The binder, a nanobody, covers a largely helical surface of a DUF222 domain-containing protein from Micrococcales, along with some neighbouring loops.

Target sequence: MAQDVAACAAVSDVQSIVENADIALAEGRMAVQEQQGWYEVATHVLHRIPSSGDSAVGQAVADLQEAVPAVELWTRTEPAVIRSDAWSVALDALAGPCLAVDSELTTSMFTGG

Starting nanobody: EVQLQASGGGLVQPGGSLRLSCAASGITLSNYVLSWYRQAPGKQREVVATIFFLGSTTYQDSVEGRFTISRDMAKNTVYLQMNSLKPEDTAVYFCNALALGPGAKNYWGQGTQVTVSS

This is the structural model for those sequences.
Amino acid sequence: MAQDVAACAAVSDVQSIVENADIALAEGRMAVQEQQGWYEVATHVLHRIPSSGDSAVGQAVADLQEAVPAVELWTRTEPAVIRSDAWSVALDALAGPCLAVDSELTTSMFTGG
Amino acid sequence: EVQLQASGGGLVQPGGSLRLSCAASGITLSNYVLSWYRQAPGKQREVVATIFFLGSTTYQDSVEGRFTISRDMAKNTVYLQMNSLKPEDTAVYFCNALALGPGAKNYWGQGTQVTVSS
């Protein structure tokens, strides 16, 4: 279904945010607090993806959203649950459903902003 | 300062169409996740449509196929084309931009009223 394809693409955007921040940190182009700020943004992007459908993709997105709550941006009151075991399990569970609708999860390099 | 100004709401009959516009100033939209939300009386604000920053779009199930979100970078404007409107689409509609980058923030426009009734 077209919405499932788009949801998987949006999850790929979330993965890309996380990967780009990790790479920038590892290469010394980004401070730890800035990298954590990107993780916080990623939780907000994730929670904009629709998850109300009856499909395998919709259910897997809902599970990921439950595992990774949206946290307040740049207040440092609550850490983002990115790269945790819960994140990894929920994200791995999306791979099959997304592949089944021909929207395999990917990452892309961003120019940043 | 970033500002989002939503416009284009109004009264329309069922089956009609409206196009909402959200003009942005103080930013360029290229590094933002852009959304339209709506809030009906007594309900919580809910996301209706989103353009993710690499261009994919998603919609609430109840509006998919009827609504289209788009952006025009030259005009620094986000649009929501609403077709086949139903009374249940009646709400105040808000645009939102989520900045991607250091100091990320949610920016909200003021609402524009859409009323669908015979």
């Amino acid at each position: 279904m077209a919405q499932d394809v788009a949801a998987c693409a949006a999850v790929s955007d979330v993965q890309s945010i996380v990967e780009n921040a990790d790479i920038a940190l590892a290469e010394g182009r980004m401070a730890v607090q800035e990298q954590q700020g990107w993780y916080e943004v990623a939780t907000h992007v994730l929670h904009r993806i629709p998850s109300s459908g009856d499909s395998a993709v919709g259910q897997a997105v809902a599970d990921l959203q439950e595992a990774v709550p949206a946290v307040e941006l740049w207040t440092r009151t609550e850490p983002a649950v990115i790269r945790s075991d819960a994140w990894s399990v929920a994200l791995d569970a999306l791979a099959g459903p997304c592949l089944a609708v021909d929207s395999e999860l990917t990452t892309s390099m961003f120019t940043g902003g | 300062e970033v500002q989002l100004q939503a416009s284009g709401g109004g009264l329309v009959q069922p089956g009609g169409s409206l196009r909402l516009s959200c003009a942005a100033s103080g930013i360029t939209l290229s590094n933002y996740v852009l959304s339209w939300y709506r809030q009906a009386p007594g309900k919580q604000r809910e996301v209706v449509a989103t353009i993710f920053f690499l261009g994919s779009t998603t919609y609430q199930d109840s509006v998919e196929g009827r609504f289209t979100i788009s952006r025009d970078m030259a005009k620094n404007t986000v649009y929501l084309q609403m077709n086949s409107l139903k009374p249940e689409d009646t709400a105040v509609y808000f645009c939102n931009a989520l900045a991607l980058g250091p100091g990320a923030k949610n920016y909200w426009g003021q609402g524009t009223q859409v009323t669908v009734s015979s």

Every structure and binding outcome here comes from prediction, and none from measurement. Residues are numbered sequentially along each chain, not by an antibody scheme. All edits are to the nanobody, and each variant is built on and compared with the reference, the best design so far.

## Positions 59 and 96

What do Y59W and N96W do together? They are predicted to weaken binding sharply. In the reference, CDR2's Tyr59 hydrogen-bonds through its backbone to target Gln3, and CDR3's Asn96 hydrogen-bonds to target Arg48. The variant cannot be placed reliably. Tryptophan may be too bulky beside the arginine, but either edit could be responsible.

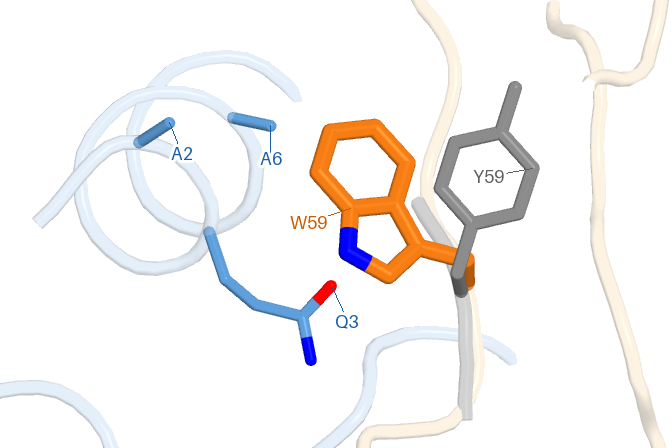
Y59W is laid onto the reference pose near target Ala2, Gln3 and Ala6, with the old side chain gray, the new one orange and target residues blue. These views use one predicted model apiece and draw its polar contacts as dashes; the discussion ignores those that don't recur across predictions.

## Position 58

How does T58I fare in CDR2? It underperforms in silico. Thr58 rests against target Ala6 and Pro50, whereas the variant's position is uncertain. Isoleucine would seem to suit such nonpolar neighbours, so the contacts do not explain the loss.

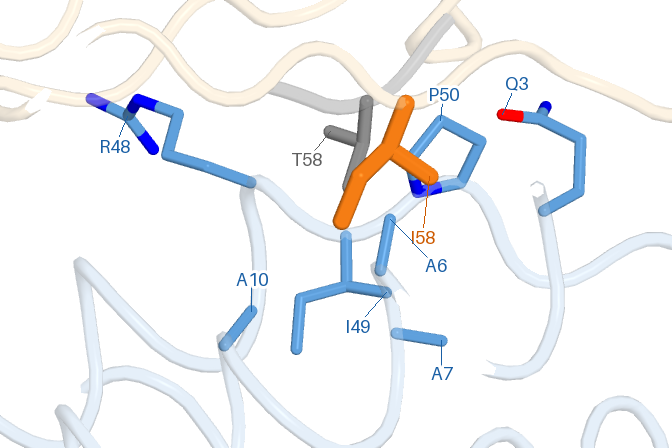
T58I is shown with target Ala6, Ala7, Ile49 and Pro50.

## Position 104

What follows from A104N in CDR3? A large predicted loss. Ala104 only grazes target Val41, Leu73 and Trp74, and with asparagine no dependable complex emerges. A larger, polar group may fit poorly among these hydrophobic side chains.

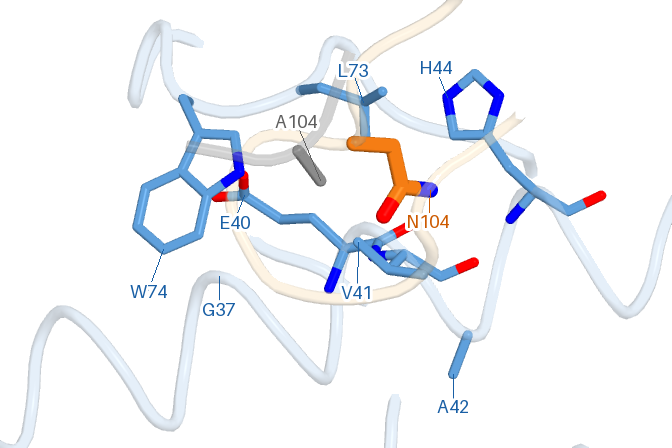
A104N is laid onto the reference pose near target Val41, Leu73 and Trp74.

## Positions 35 and 57

Do S35T and T57E change the prediction? Yes, predicted affinity increases, and this variant becomes the reference. In CDR1, Ser35's hydrogen bond to target Arg48 gives way to packing by Thr35, whose extra methyl may suit the arginine's long stem. CDR2's position 57 just brushes target Ala6 before and after. This variant cannot separate the two edits.

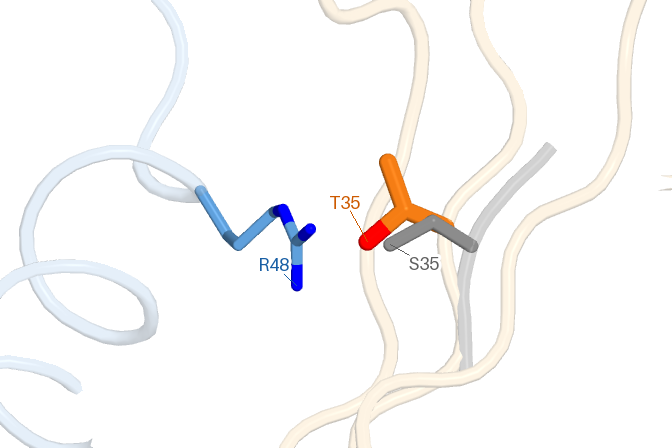
S35T is shown beside target Arg48.

## Positions 53 and 103

What comes of pairing F53V with G103S? The variant is a poorer predicted binder, with no trustworthy placement. CDR2's Phe53 lies against target Asp13 and Ile17, while CDR3's Gly103 skims target Trp74. Valine may be too short to replace the ring, though the serine could also contribute.

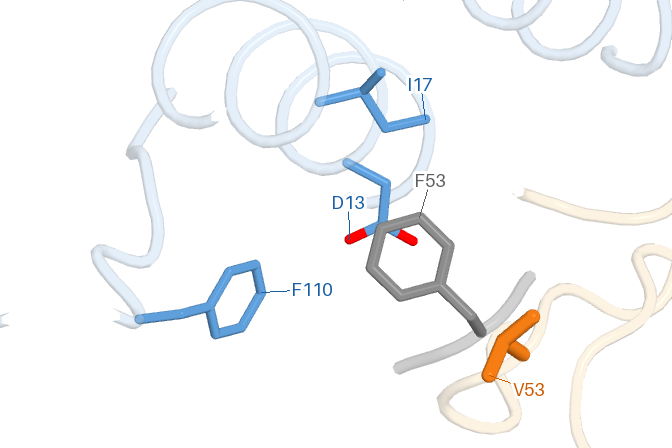
F53V is shown with target Asp13, Ile17 and Phe110.

## Position 105

Does K105M in CDR3 make a difference? Predicted binding is essentially unchanged, and the reference stays. Lys105 makes glancing contact with target Leu73 and Trp74, whereas methionine settles against Trp74. Elsewhere, framework Asp61 loses its hydrogen bond to target Ser52, which may offset the new packing.

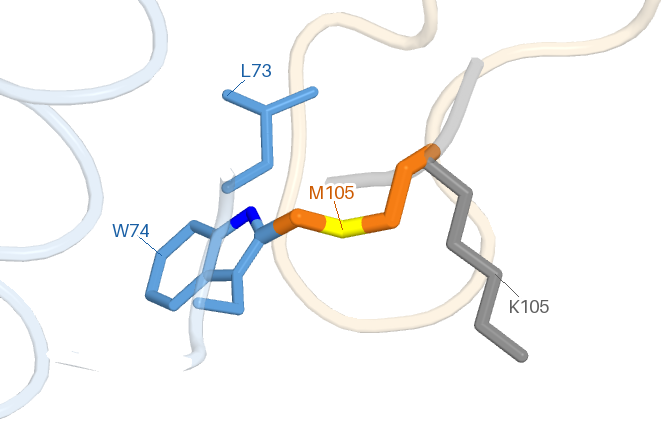
K105M is shown with target Leu73 and Trp74.

## Position 100

What is the effect of L100Q in CDR3? Predicted affinity decreases steeply. Leu100 leans on target Trp38, and the glutamine variant finds no convincing binding mode. A polar amide is probably a poor substitute for leucine against this aromatic surface.

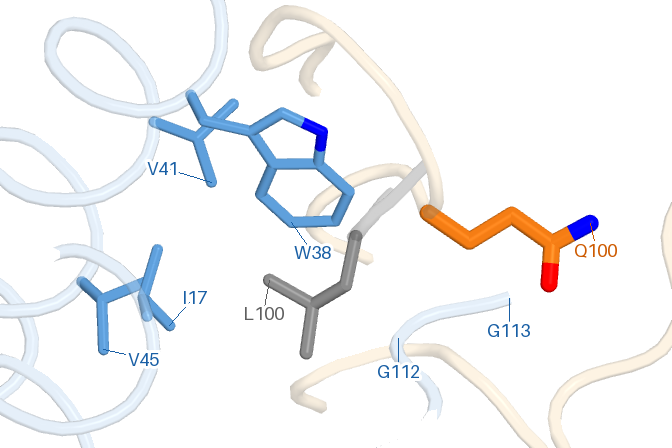
L100Q is laid onto the reference pose near target Ile17, Trp38, Val41 and Val45.

## Position 50

How does T50Y in CDR2 compare? It underperforms badly in silico. Thr50 both nestles against target Arg48 and hydrogen-bonds to its backbone, while the variant's pose is unresolved. Tyrosine keeps a hydroxyl, but on a long ring that probably overshoots this close partner.

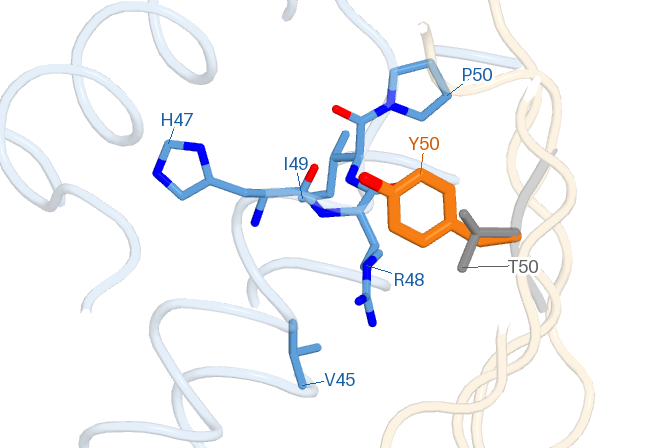
T50Y is laid onto the reference pose near target Arg48, Ile49 and Pro50.

## Positions 57 and 58

What happens with E57I and T58I together? They are predicted to strengthen binding, and both are carried forward. Ile58 keeps threonine's contacts with target Ala6 and Pro50 and adds Ala7 and Ile49, a good hydrophobic match. Ile57 only skirts target Gln3 and Ala6, and the nanobody's Asp61 loses its hydrogen bond to target Ser52. T58I alone was a predicted loss in the starting design, so its effect appears to depend on context, perhaps on position 57 or 35.

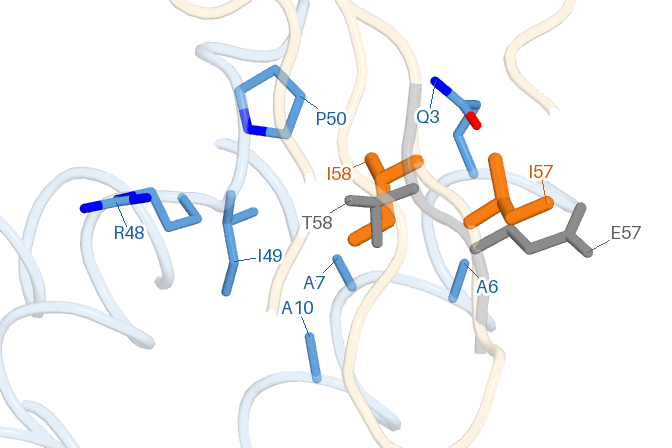
T58I and E57I are shown with target Gln3, Ala6, Ala7, Ile49 and Pro50.

## Positions 52 and 100

Where do F52H and L100R lead? To a far poorer predicted binder that cannot be positioned with confidence. CDR2's Phe52 sits among target Ala10, Val45, Arg48 and Ile49, and Leu100 now lightly touches target Trp38, Val41 and Val45. Both edits bring polarity to mostly nonpolar surroundings, so either might be at fault.

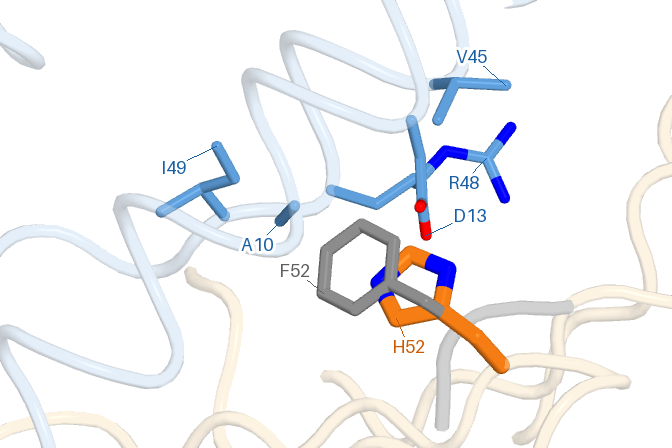
F52H is laid onto the reference pose near target Ala10, Val45, Arg48 and Ile49.

## Position 35

What does the reversion T35S do? It is predicted to weaken binding. Both residues make only marginal contact with target Arg48 here, and framework Tyr37 gains packing against that arginine. The contacts do not account for the loss, but this isolated edit supports keeping threonine.

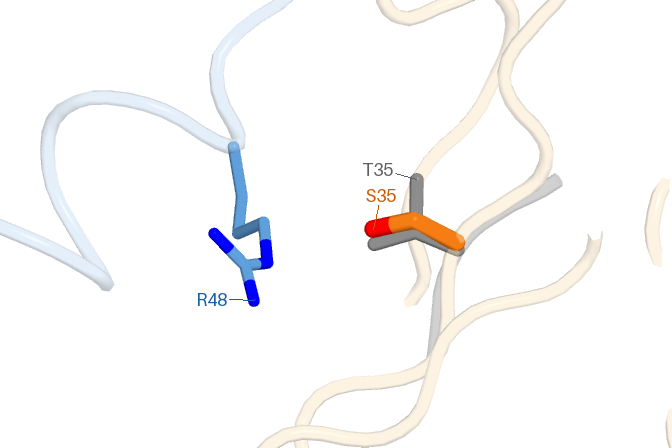
T35S is shown beside target Arg48.

## Position 104

How does A104G turn out? It outperforms in silico and becomes the reference. Ala104 had come to form a backbone hydrogen bond with target Trp74, whereas glycine merely grazes target Val41 and Leu73, so the contacts offer no explanation. Together with the asparagine result, this suggests the site favors minimal bulk or a flexible backbone.

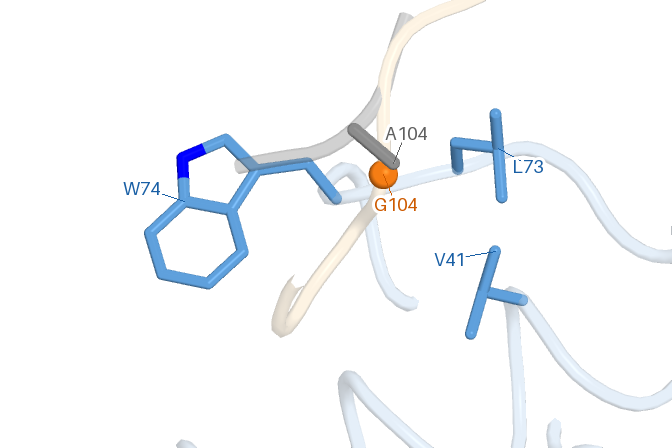
A104G is shown with target Val41, Leu73 and Trp74.

## Position 33

What does V33M do in CDR1? Predicted affinity decreases. Val33 rests on target Arg48, and methionine reaches Val45 as well, while the nanobody's Asp61 gains a backbone hydrogen bond with target Ser51. However, packing is lost between Phe53 and target Phe110, Leu54 and target Asp13, and Leu98 and target Val45. The longer side chain may nudge neighbouring loops out of place.

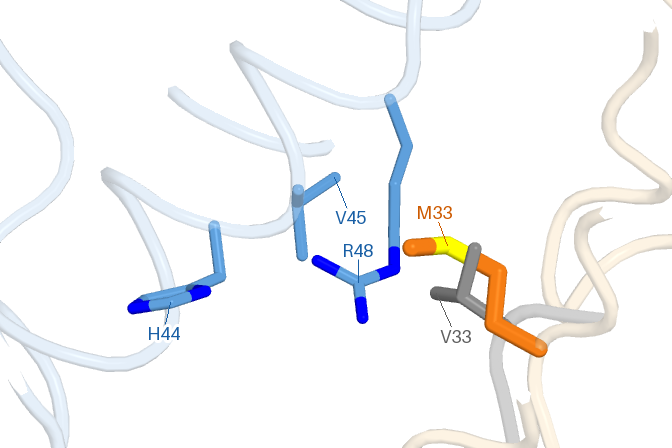
V33M is shown with target His44, Val45 and Arg48.

## Positions 53 and 98

How do F53V and L98W perform as a pair? They bring a large predicted loss and an unreliable pose. In the reference, Phe53 meets target Asp13, Ile17 and Phe110, and CDR3's Leu98 fits against target His44, Val45 and Arg48. Valine could leave a gap and tryptophan could crowd the helix, but neither edit is tested alone.

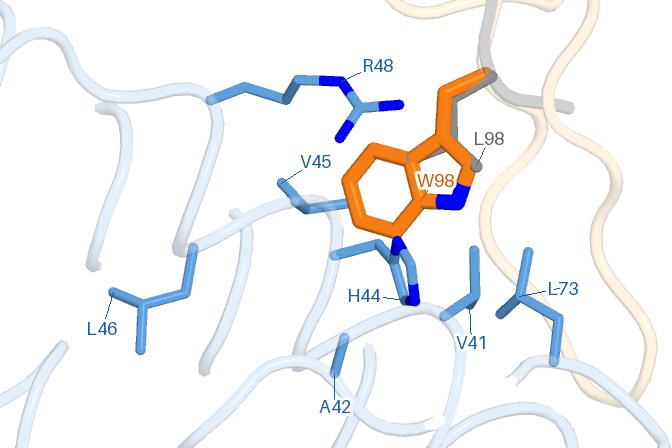
L98W is laid onto the reference pose near target His44, Val45 and Arg48.

## Positions 100 and 104

What results from L100I with G104R? The variant falls far short of the reference in silico, with no credible complex. Leu100 brushes target Ile17, Trp38 and Val45, and Gly104 skims target Val41 and Leu73. Arginine's bulk is a plausible cause, given the other variants at 104, although isoleucine's different branching may also matter.

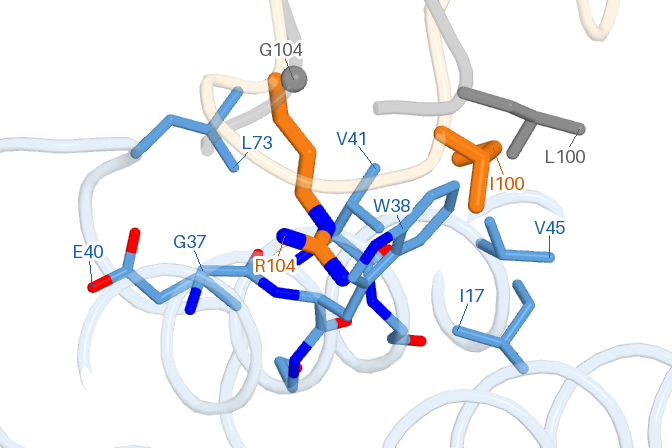
L100I and G104R are laid onto the reference pose near target Ile17, Trp38, Val41, Val45 and Leu73.

## Position 100

And L100P by itself? It is predicted to weaken binding greatly. Leucine's contacts with target Ile17, Trp38 and Val45 are light, yet with proline the binding mode becomes uncertain. Proline is nonpolar but shorter, and it constrains the backbone, so reach and loop shape probably matter alongside hydrophobicity.

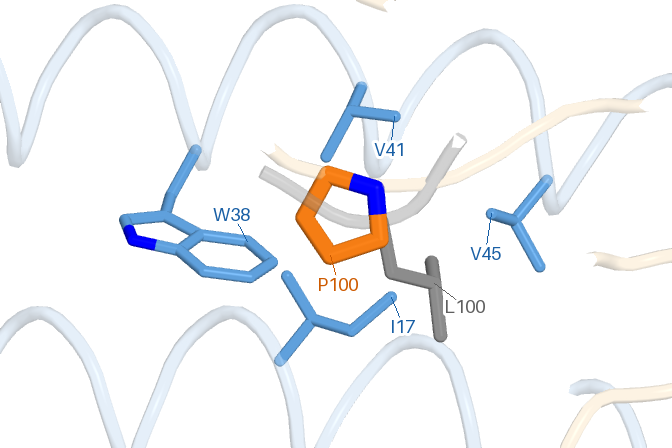
L100P is laid onto the reference pose near target Ile17, Trp38, Val41 and Val45.

## Position 103

What does G103I bring? A predicted gain, and the edit is kept. Glycine hardly reaches target Trp74, whereas isoleucine lies against it. Covering the indole ring with a hydrophobic side chain is the likely benefit.

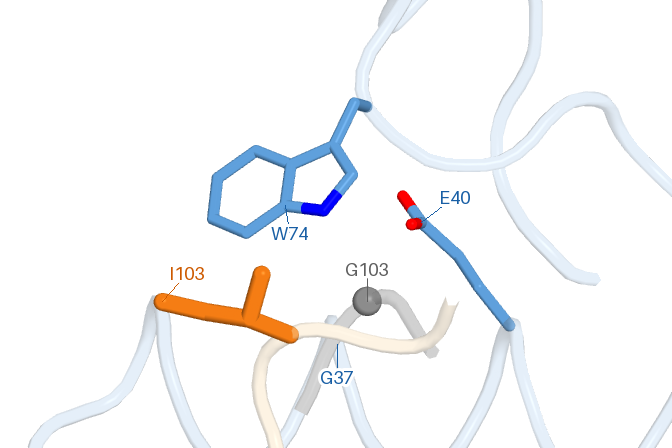
G103I is shown with target Gly37, Glu40 and Trp74.

## Position 98

How does L98Q fare? Predicted affinity decreases sharply. Leu98 sits snugly against target His44, Val45 and Arg48, while the glutamine variant has no well-defined placement. The two side chains are similar in size, so the cost probably comes from putting a polar group where nonpolar packing is needed.

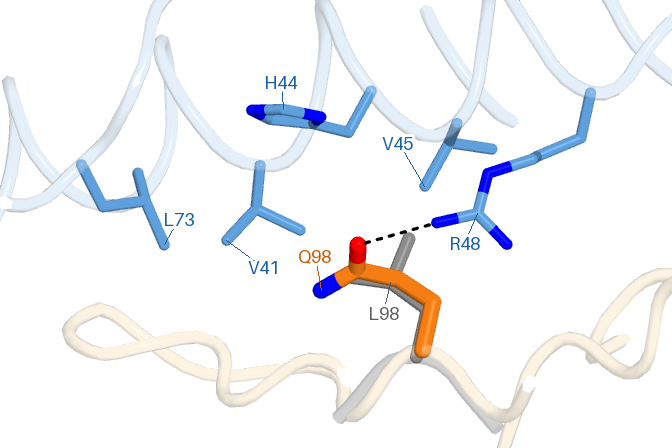
L98Q is shown with target Val41, His44, Val45 and Arg48.

## The resulting design

The best design overall is the G103I variant, which differs from the start by S35T, T57I, T58I, G103I and A104G. It is a far better predicted binder than the starting nanobody, and its modelled interface is confident.

Final nanobody: EVQLQASGGGLVQPGGSLRLSCAASGITLSNYVLTWYRQAPGKQREVVATIFFLGSIIYQDSVEGRFTISRDMAKNTVYLQMNSLKPEDTAVYFCNALALGPIGKNYWGQGTQVTVSS

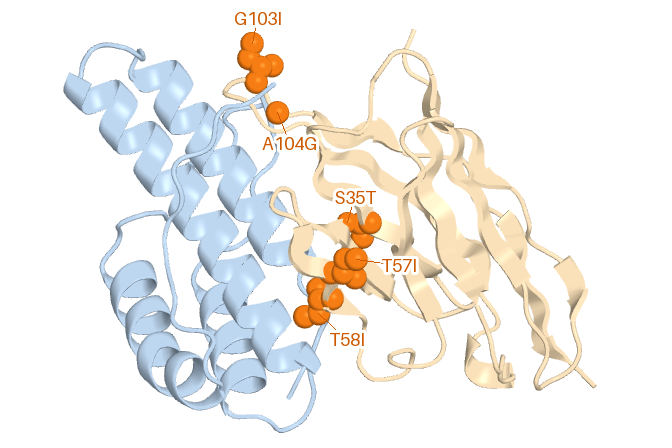
The whole final complex is shown with the target pale blue, the binder pale orange and side chains that differ from the start as orange spheres.

## What this target wants

The predictions favor a binder that surrounds target Arg48. The nanobody's Tyr37, Asn96 and Asn106 hydrogen-bond to it, Thr50 bonds to its backbone, and Val33, Thr35, Val47, Phe52 and Leu98 enclose it. Compact side chains are preferred at 33 and 50, threonine over serine at 35, and leucine at 98.

Around that centre, the predictions favor well-fitted hydrophobic groups: Leu100 against target Trp38, Ile103 against target Trp74, and Ile58, in company with Ile57, against target Ala6, Ala7 and Pro50. Glycine does best at 104. Phe52 and Phe53 look worth keeping, though they are only ever changed alongside other edits.

The predictions disfavor polar replacements at 98 and 100, proline at 100, and added bulk at 33, 50 and 104. A new contact is not enough in itself, since both methionine edits add packing, lose contacts elsewhere and bring no predicted gain.